# Designing a minibinder against a probable TetR-family regulator

The target is a probable transcriptional regulatory protein from Actinomycetes, likely of the TetR family.

Target sequence: MTSAERREQLIVVARSLFAERGFDGTSVEEVAARAQVSKPVVYEHFGGKEGLYTVVVDREVTTLDNAIMAAIAVPATSYREVIERGTLALLDYIDASPDGFRIISRDSPVGSASGSFASILNEALHERGCSAGLNPPASSSDRAM

Starting binder: MSKSREEEFKELIQEAAKKIKESKGYLKELLSQFLDAIAEKAKDDPEAEKIIEEFRKLIKRIQ

Backbone model:
């Protein structure tokens, strides 16, 4: 198993434990034991429980952000349709990733709340990026569909 | 028999708000940011404004 494969294994194991037990209820020893590695391997890859948790949270946040952006990148005829697609993507994420949902629905003790989603979302929705059928000329609220 | 698209949309919004009401942290912030970004783009669209306002009310509090 390569170092990259080992790192991935640890993220997967840690994700399950953090979802089940939260940050406080999870120990590096338990992550190491479940991944069948020594504690030093965990510290080498992540620096400790906080570093590992940050990586797991960032990955879930990125997964969810990308899912919503992909859903709203499809040309739409109305902002109602954009809201519908983004909301559905959120619910689909929750259904497909109950562990991810549990992790990112808790308060984060490491202060890893991403402020980048609004910036990324605005880039995906910027007037030119959403132009394929969504942006009428600078007039009227009369939008079909 | 079959639900209208309007009923399906309303149920979708209510389901999402229910999930967000039970959460803290990032999910609540993400939905707030999503609605804010759309509101900025849709400031000339009264239908979108009404939907966003309804969604925000549902997230903020459920009686």

Every structure and binding outcome here is computed, and none has been measured.

## Candidate 1

E15->V, F34->T, K41->V and D45->F are predicted to be severely damaging relative to the starting binder, our initial reference. No reliable binding pose emerges. In the reference, binder F34 sits among target I68, I72, I83, G86 and L121. Small, polar threonine would probably underfill that hydrophobic pocket, though the other substitutions also alter contact positions.

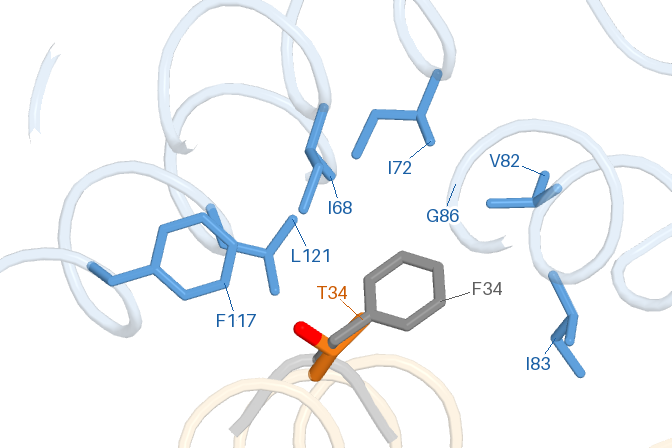
F34->T overlaid on the reference pose near target I68, I83 and L121, with the old side chain gray, the new one orange and target residues blue. Throughout, dashed lines are the polar contacts of just the one model drawn; only those that persist from model to model count as bonds in the text.

## Candidate 2

With F9->A and I52->V, predicted affinity is far lower and the pose becomes uncertain. Binder F9 lies against target R80 and E84, while binder I52 meets target I83. Both replacements remove nonpolar bulk, which could loosen the interface or the binder's own core.

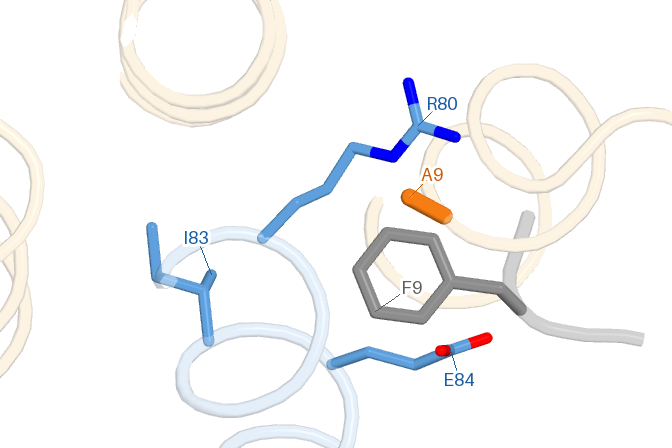
F9->A beside target R80, I83 and E84.

## Candidate 3

E15->N, A16->I, S23->T and K41->M are predicted to be tolerated, ranking about level with the reference, which stays. The binder shifts: M41 trades target Y79 and H126 for C130 and L134, and I16 moves from target L91 to T87. Binder K19 gains a salt bridge to target D95, but binder I20 loses target L90. Gains and losses may cancel.

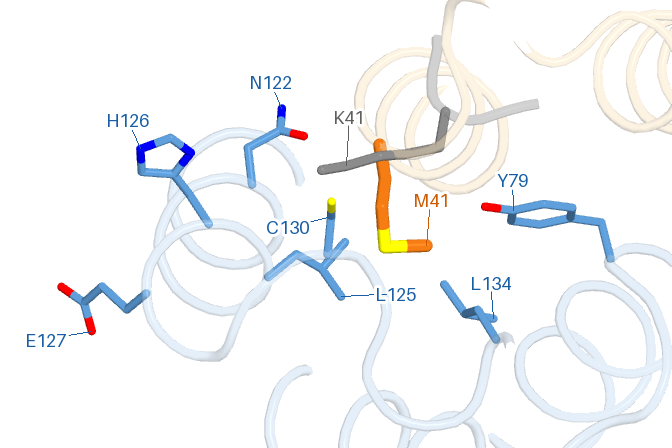
K41->M with target Y79, L125, H126, C130 and L134.

## Candidate 4

A37->V and K41->H are predicted to boost binding, and both enter the reference. Alanine reaches only target L121, whereas the bulkier valine also meets A118 and N122. Histidine keeps lysine's contacts with target Y79, L125 and H126, and its ring adds a hydrogen bond to N122. Either or both could explain the gain.

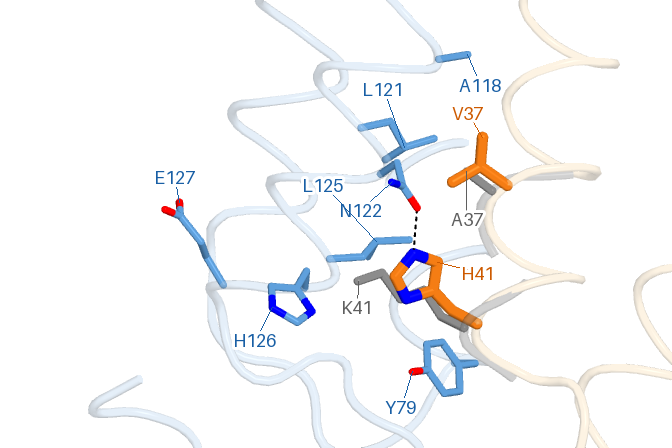
K41->H and A37->V near target Y79, A118, L121, N122 and H126.

## Candidate 5

With Y26->P, L27->I, L30->H and Q33->T, the modelled interface improves, and all four are carried forward. Binder I27 keeps leucine's hydrophobic partners and adds target L64 and I94. P26 gives up tyrosine's hydrogen bond to target D65, but H30 now supplies one, leaving leucine's contacts with target L64 and I68 behind. T33 adds target F117.

Binder G25 also gains a backbone hydrogen bond to target S105, perhaps because proline steadies the start of helix 2. Individual contributions remain unresolved.

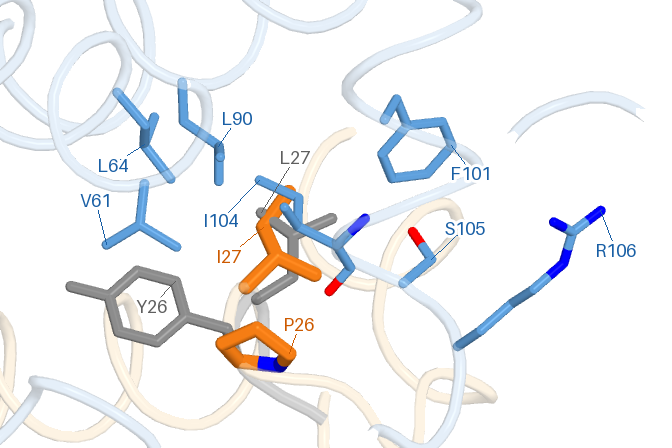
L27->I and Y26->P among target V61, L64, L90, F101, I104 and S105.

## Candidate 6

R5->N, S23->L, H41->S and I52->L rank far worse, without a dependable pose. Serine is probably too short to reproduce binder H41's contacts along target N122, L125 and H126. Leucine at 23 also lacks the hydroxyl that bonds to the backbone of target S105.

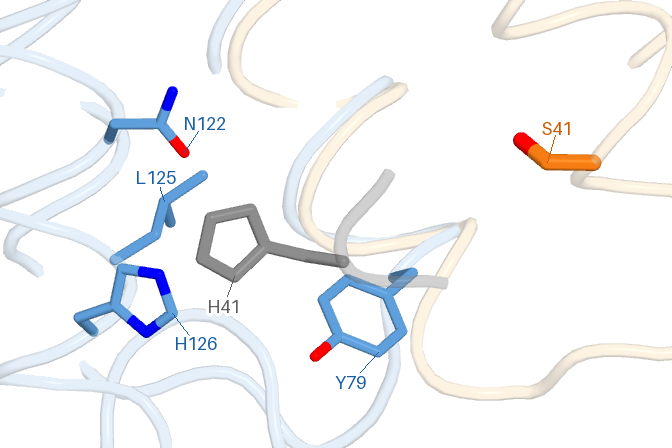
H41->S superimposed on the reference pose, with target Y79, N122, L125 and H126.

## Candidate 7

Predicted affinity is lower with E8->I and E15->K. Binder position 8 has no stable target contact either way, and position 15 still touches target L91. Elsewhere, binder S23 loses its hydrogen bond to target S105, and binder K19 loses target L91. Reversing the charge at 15 might disturb nearby K19, but the direct contacts offer little explanation.

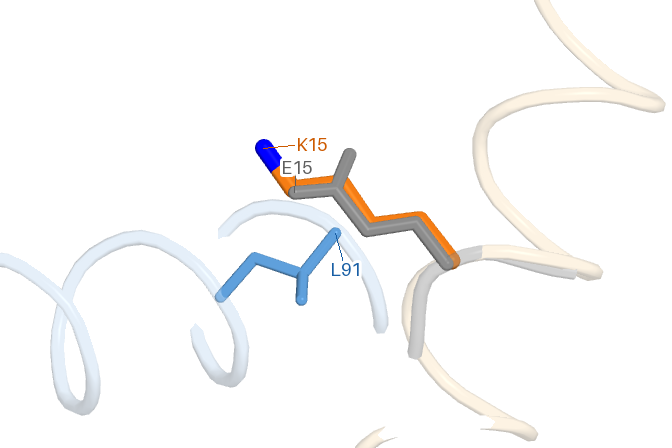
E15->K next to target L91.

## Candidate 8

F9->P, L12->V, E15->R and F34->H are predicted to diminish binding sharply, leaving the placement unresolved. Proline could distort binder helix 1, and valine shortens the side chain that spans target E84, T87, L88 and L91. Histidine keeps a ring at 34 but brings polar atoms to a greasy pocket.

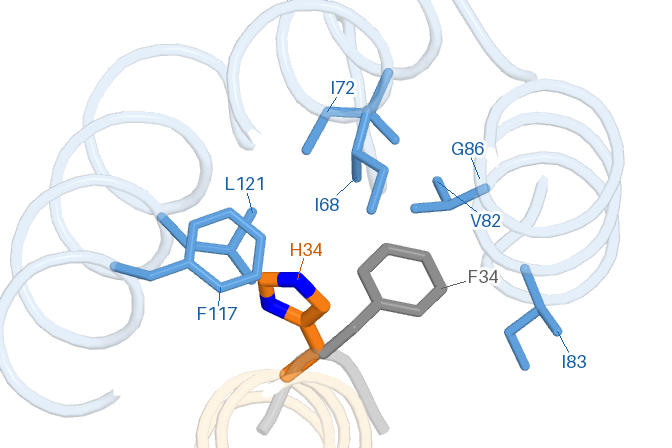
F34->H overlaid on the reference pose among target I68, V82, I83, G86 and L121.

## Candidate 9

For F9->I, S23->Q, H30->R and A39->G, the ranking is much worse and no convincing complex forms. Long, charged arginine may fit poorly where binder H30 sits between target V61, S114 and F117. Binder A39 has no stable target contact, but glycine could weaken its helix. The substitutions at 9 and 23 also alter contact positions, so the cause is open.

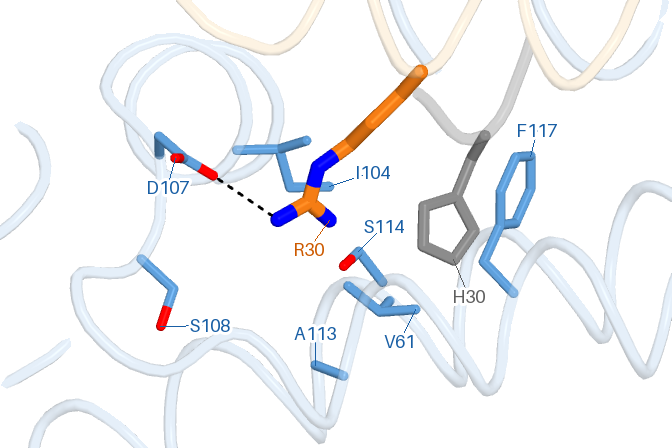
H30->R near target V61, D107, S114 and F117.

## Candidate 10

R5->L, E6->Q, F9->Y and G25->N are predicted to be highly damaging, with no trustworthy pose. The first three all neighbor target R80, and glutamine cannot keep binder E6's salt bridge to it. Asparagine may also hinder the loop shape that lets binder G25 bond to target S105.

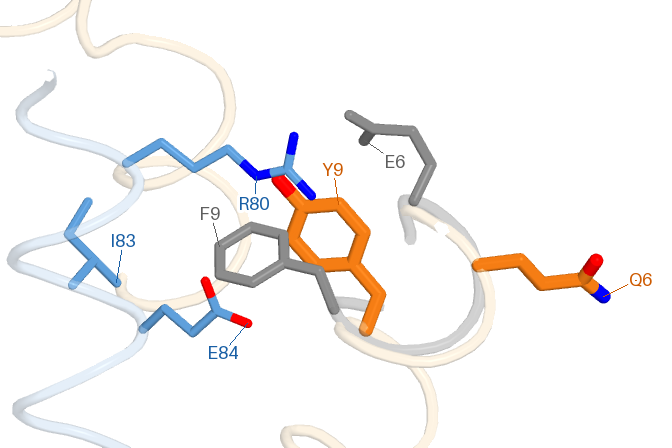
F9->Y and E6->Q laid onto the reference pose beside target R80, I83 and E84.

## Candidate 11

F9->I, S23->Q, I38->V and I62->G are predicted to be advantageous and together define the new reference. Binder I9 retains target R80 and E84, so an aromatic ring is unnecessary there. Q23 loses serine's hydrogen bond but still touches target S105 and adds F101. V38 keeps target Y79 and I83 while losing V82, and binder A48 now reaches Y79, possibly through closer seating. Position 62 has no steady target contact.

No single substitution can be credited, but the shared F9->I and S23->Q shift suspicion in candidate 9 toward H30->R or A39->G.

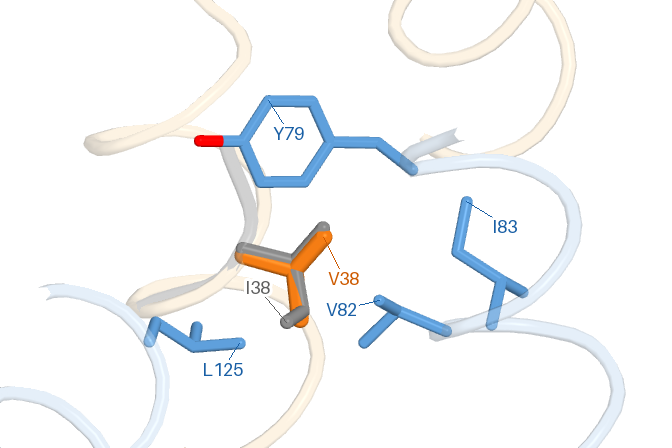
I38->V with target Y79, V82, I83 and L125.

## Candidate 12

The modelled interface deteriorates greatly with E15->I, P26->A, E29->V and V37->L. Positions 15 and 37 keep their partners, and binder E29 only grazes target S112 in the reference. The clearest change is at 26: alanine makes a backbone bond to target I104 but loses proline's packing against V61, I104 and S112. Binder G25 also loses its bond to target S105, suggesting a less well seated loop.

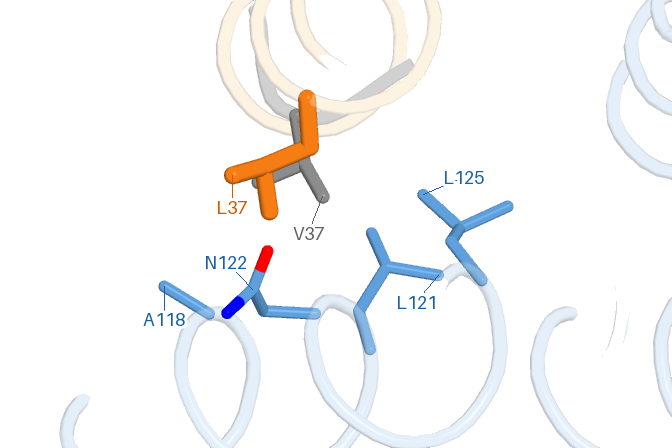
V37->L beside target A118, L121, N122 and L125.

## Candidate 13

K19->N and A48->G give much lower predicted affinity and an unreliable pose. Binder K19 rests against target L91 and I94, probably through a hydrocarbon stem that asparagine cannot match. Glycine removes the methyl group touching target Y79 and may destabilize binder helix 3.

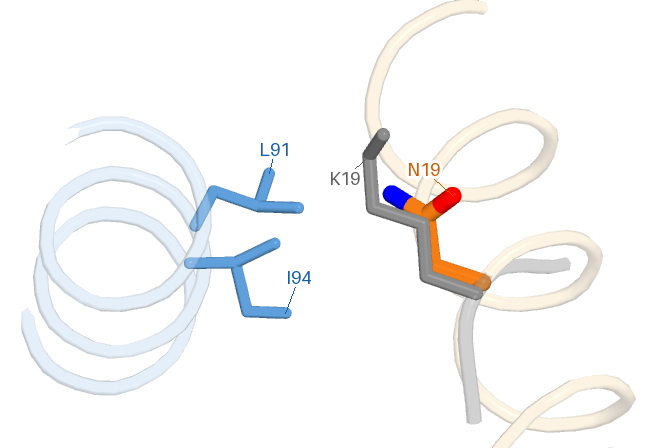
K19->N superimposed on the reference pose near target L91 and I94.

## Candidate 14

V38->H, D44->E, I51->M and I52->V rank far below the reference, with no settled binding mode. Binder positions 38, 51 and 52 all touch target I83, so this reshapes a whole hydrophobic cluster. Polar histidine seems a poor fit where isoleucine and valine both serve. I52->V also appears in candidate 2, though again not alone.

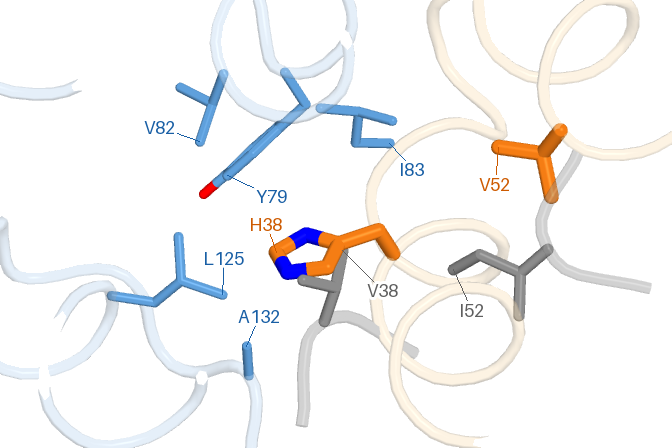
V38->H and I52->V around target Y79, V82, I83 and L125.

## Candidate 15

L12->A, K24->L, P26->Y and I27->Y are predicted to diminish binding severely, and the model cannot place the binder reliably. Tyrosine at 27 may crowd the pocket formed by target L90, I94, F101 and I104, while alanine at 12 would leave target T87 and L88 less covered. Tyrosine at 26 is compatible with the starting design, making it a less obvious suspect.

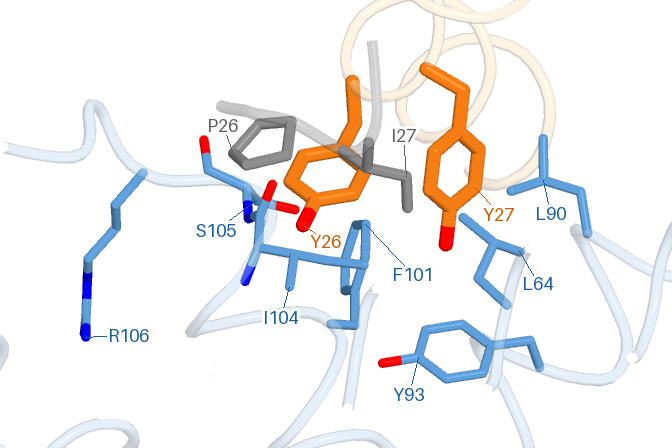
I27->Y and P26->Y overlaid on the reference pose near target L90, F101, I104 and S105.

## Candidate 16

With H30->L, F34->M, H41->Q and E47->A, predicted affinity drops steeply and the pose is uncertain. Leucine cannot hydrogen-bond to target D65, and unlike in the starting design, no binder Y26 is present to do so. Alanine removes a salt bridge to target R80, and flexible methionine may fill the pocket at 34 less well than phenylalanine.

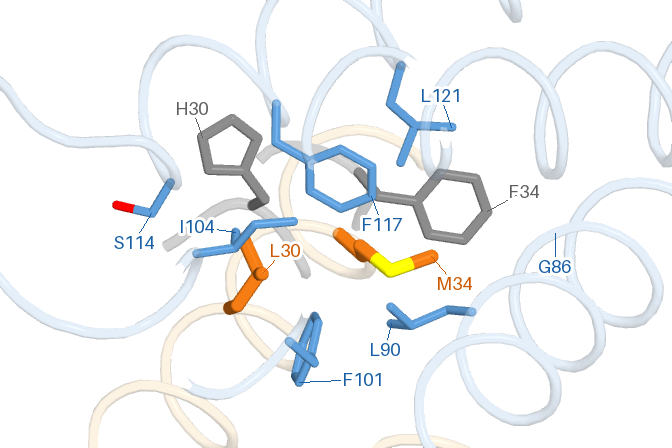
F34->M and H30->L with target G86, L90, S114, F117 and L121.

## Candidate 17

R5->P, K24->I, H30->R and H41->N rank far worse. Binder R30 does form a salt bridge with target D65, and N41 hydrogen-bonds to target N122 and H126. However, P5 only brushes target R80, I24 loses target D107, and binder G25 loses its bond to target S105. The new polar contacts apparently do not compensate.

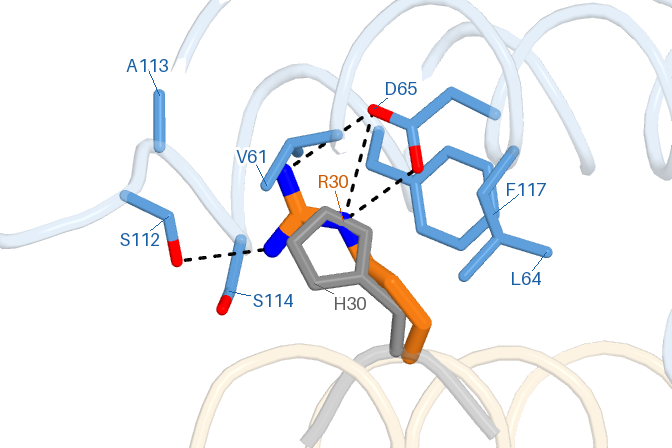
H30->R among target V61, L64, D65, S112 and F117.

## Candidate 18

K24->Q and P26->D are predicted to be very damaging, with no credible pose. Glutamine removes a positive charge beside target D107. Aspartate puts a negative one where proline meets hydrophobic target V61 and I104, which could carry a cost for burying charge.

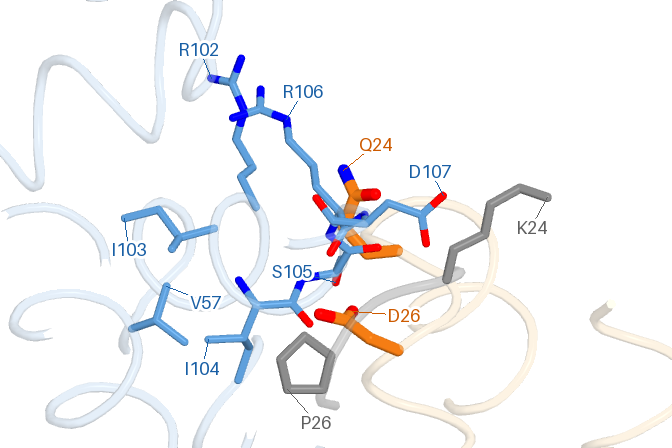
P26->D and K24->Q laid onto the reference pose near target I104, S105, R106 and D107.

## The final design

Candidate 11 is the best overall, incorporating the substitutions from candidates 4 and 5. It ranks far better than the start and has a confidently predicted interface.

Final sequence: MSKSREEEIKELIQEAAKKIKEQKGPIKEHLSTFLDVVAEHAKDDPEAEKIIEEFRKLIKRGQ

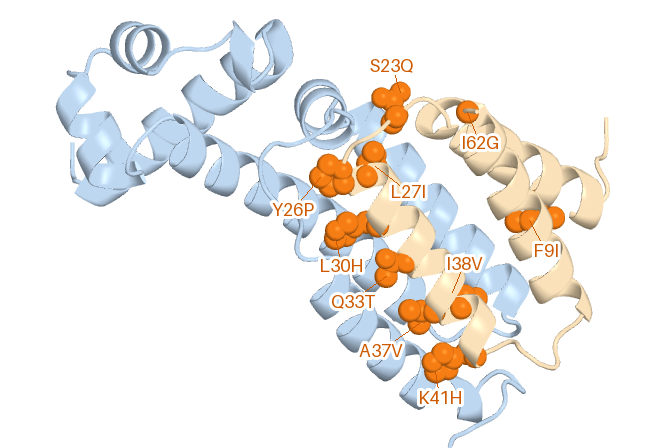
The final complex, with the target pale blue, the binder pale orange and side chains that differ from the start as orange spheres.

## What this target wants from a binder

The predictions favor a hydrophobic center: binder F34 against target I68, I83 and L121, and aliphatic I27 against target L90, F101 and I104. Binder V37 suits the surface around target A118 and L121, while V38, I51 and I52 surround target I83. On binder helix 1, I9, L12 and the stem of K19 cover the target stretch from R80 to I94.

At the edges, the models favor binder H30 bonding to target D65, H41 bonding to target N122, and acidic E47 facing target R80. Binder K24, G25 and P26 form a turn whose backbone pairs with target S105.

Because the substitutions come in groups, the cautions are provisional. The predictions argue against replacing F34, putting polar or oversized side chains into the hydrophobic pockets, placing arginine at 30, introducing glycine or proline mid-helix, and disrupting the backbone pairing with target S105.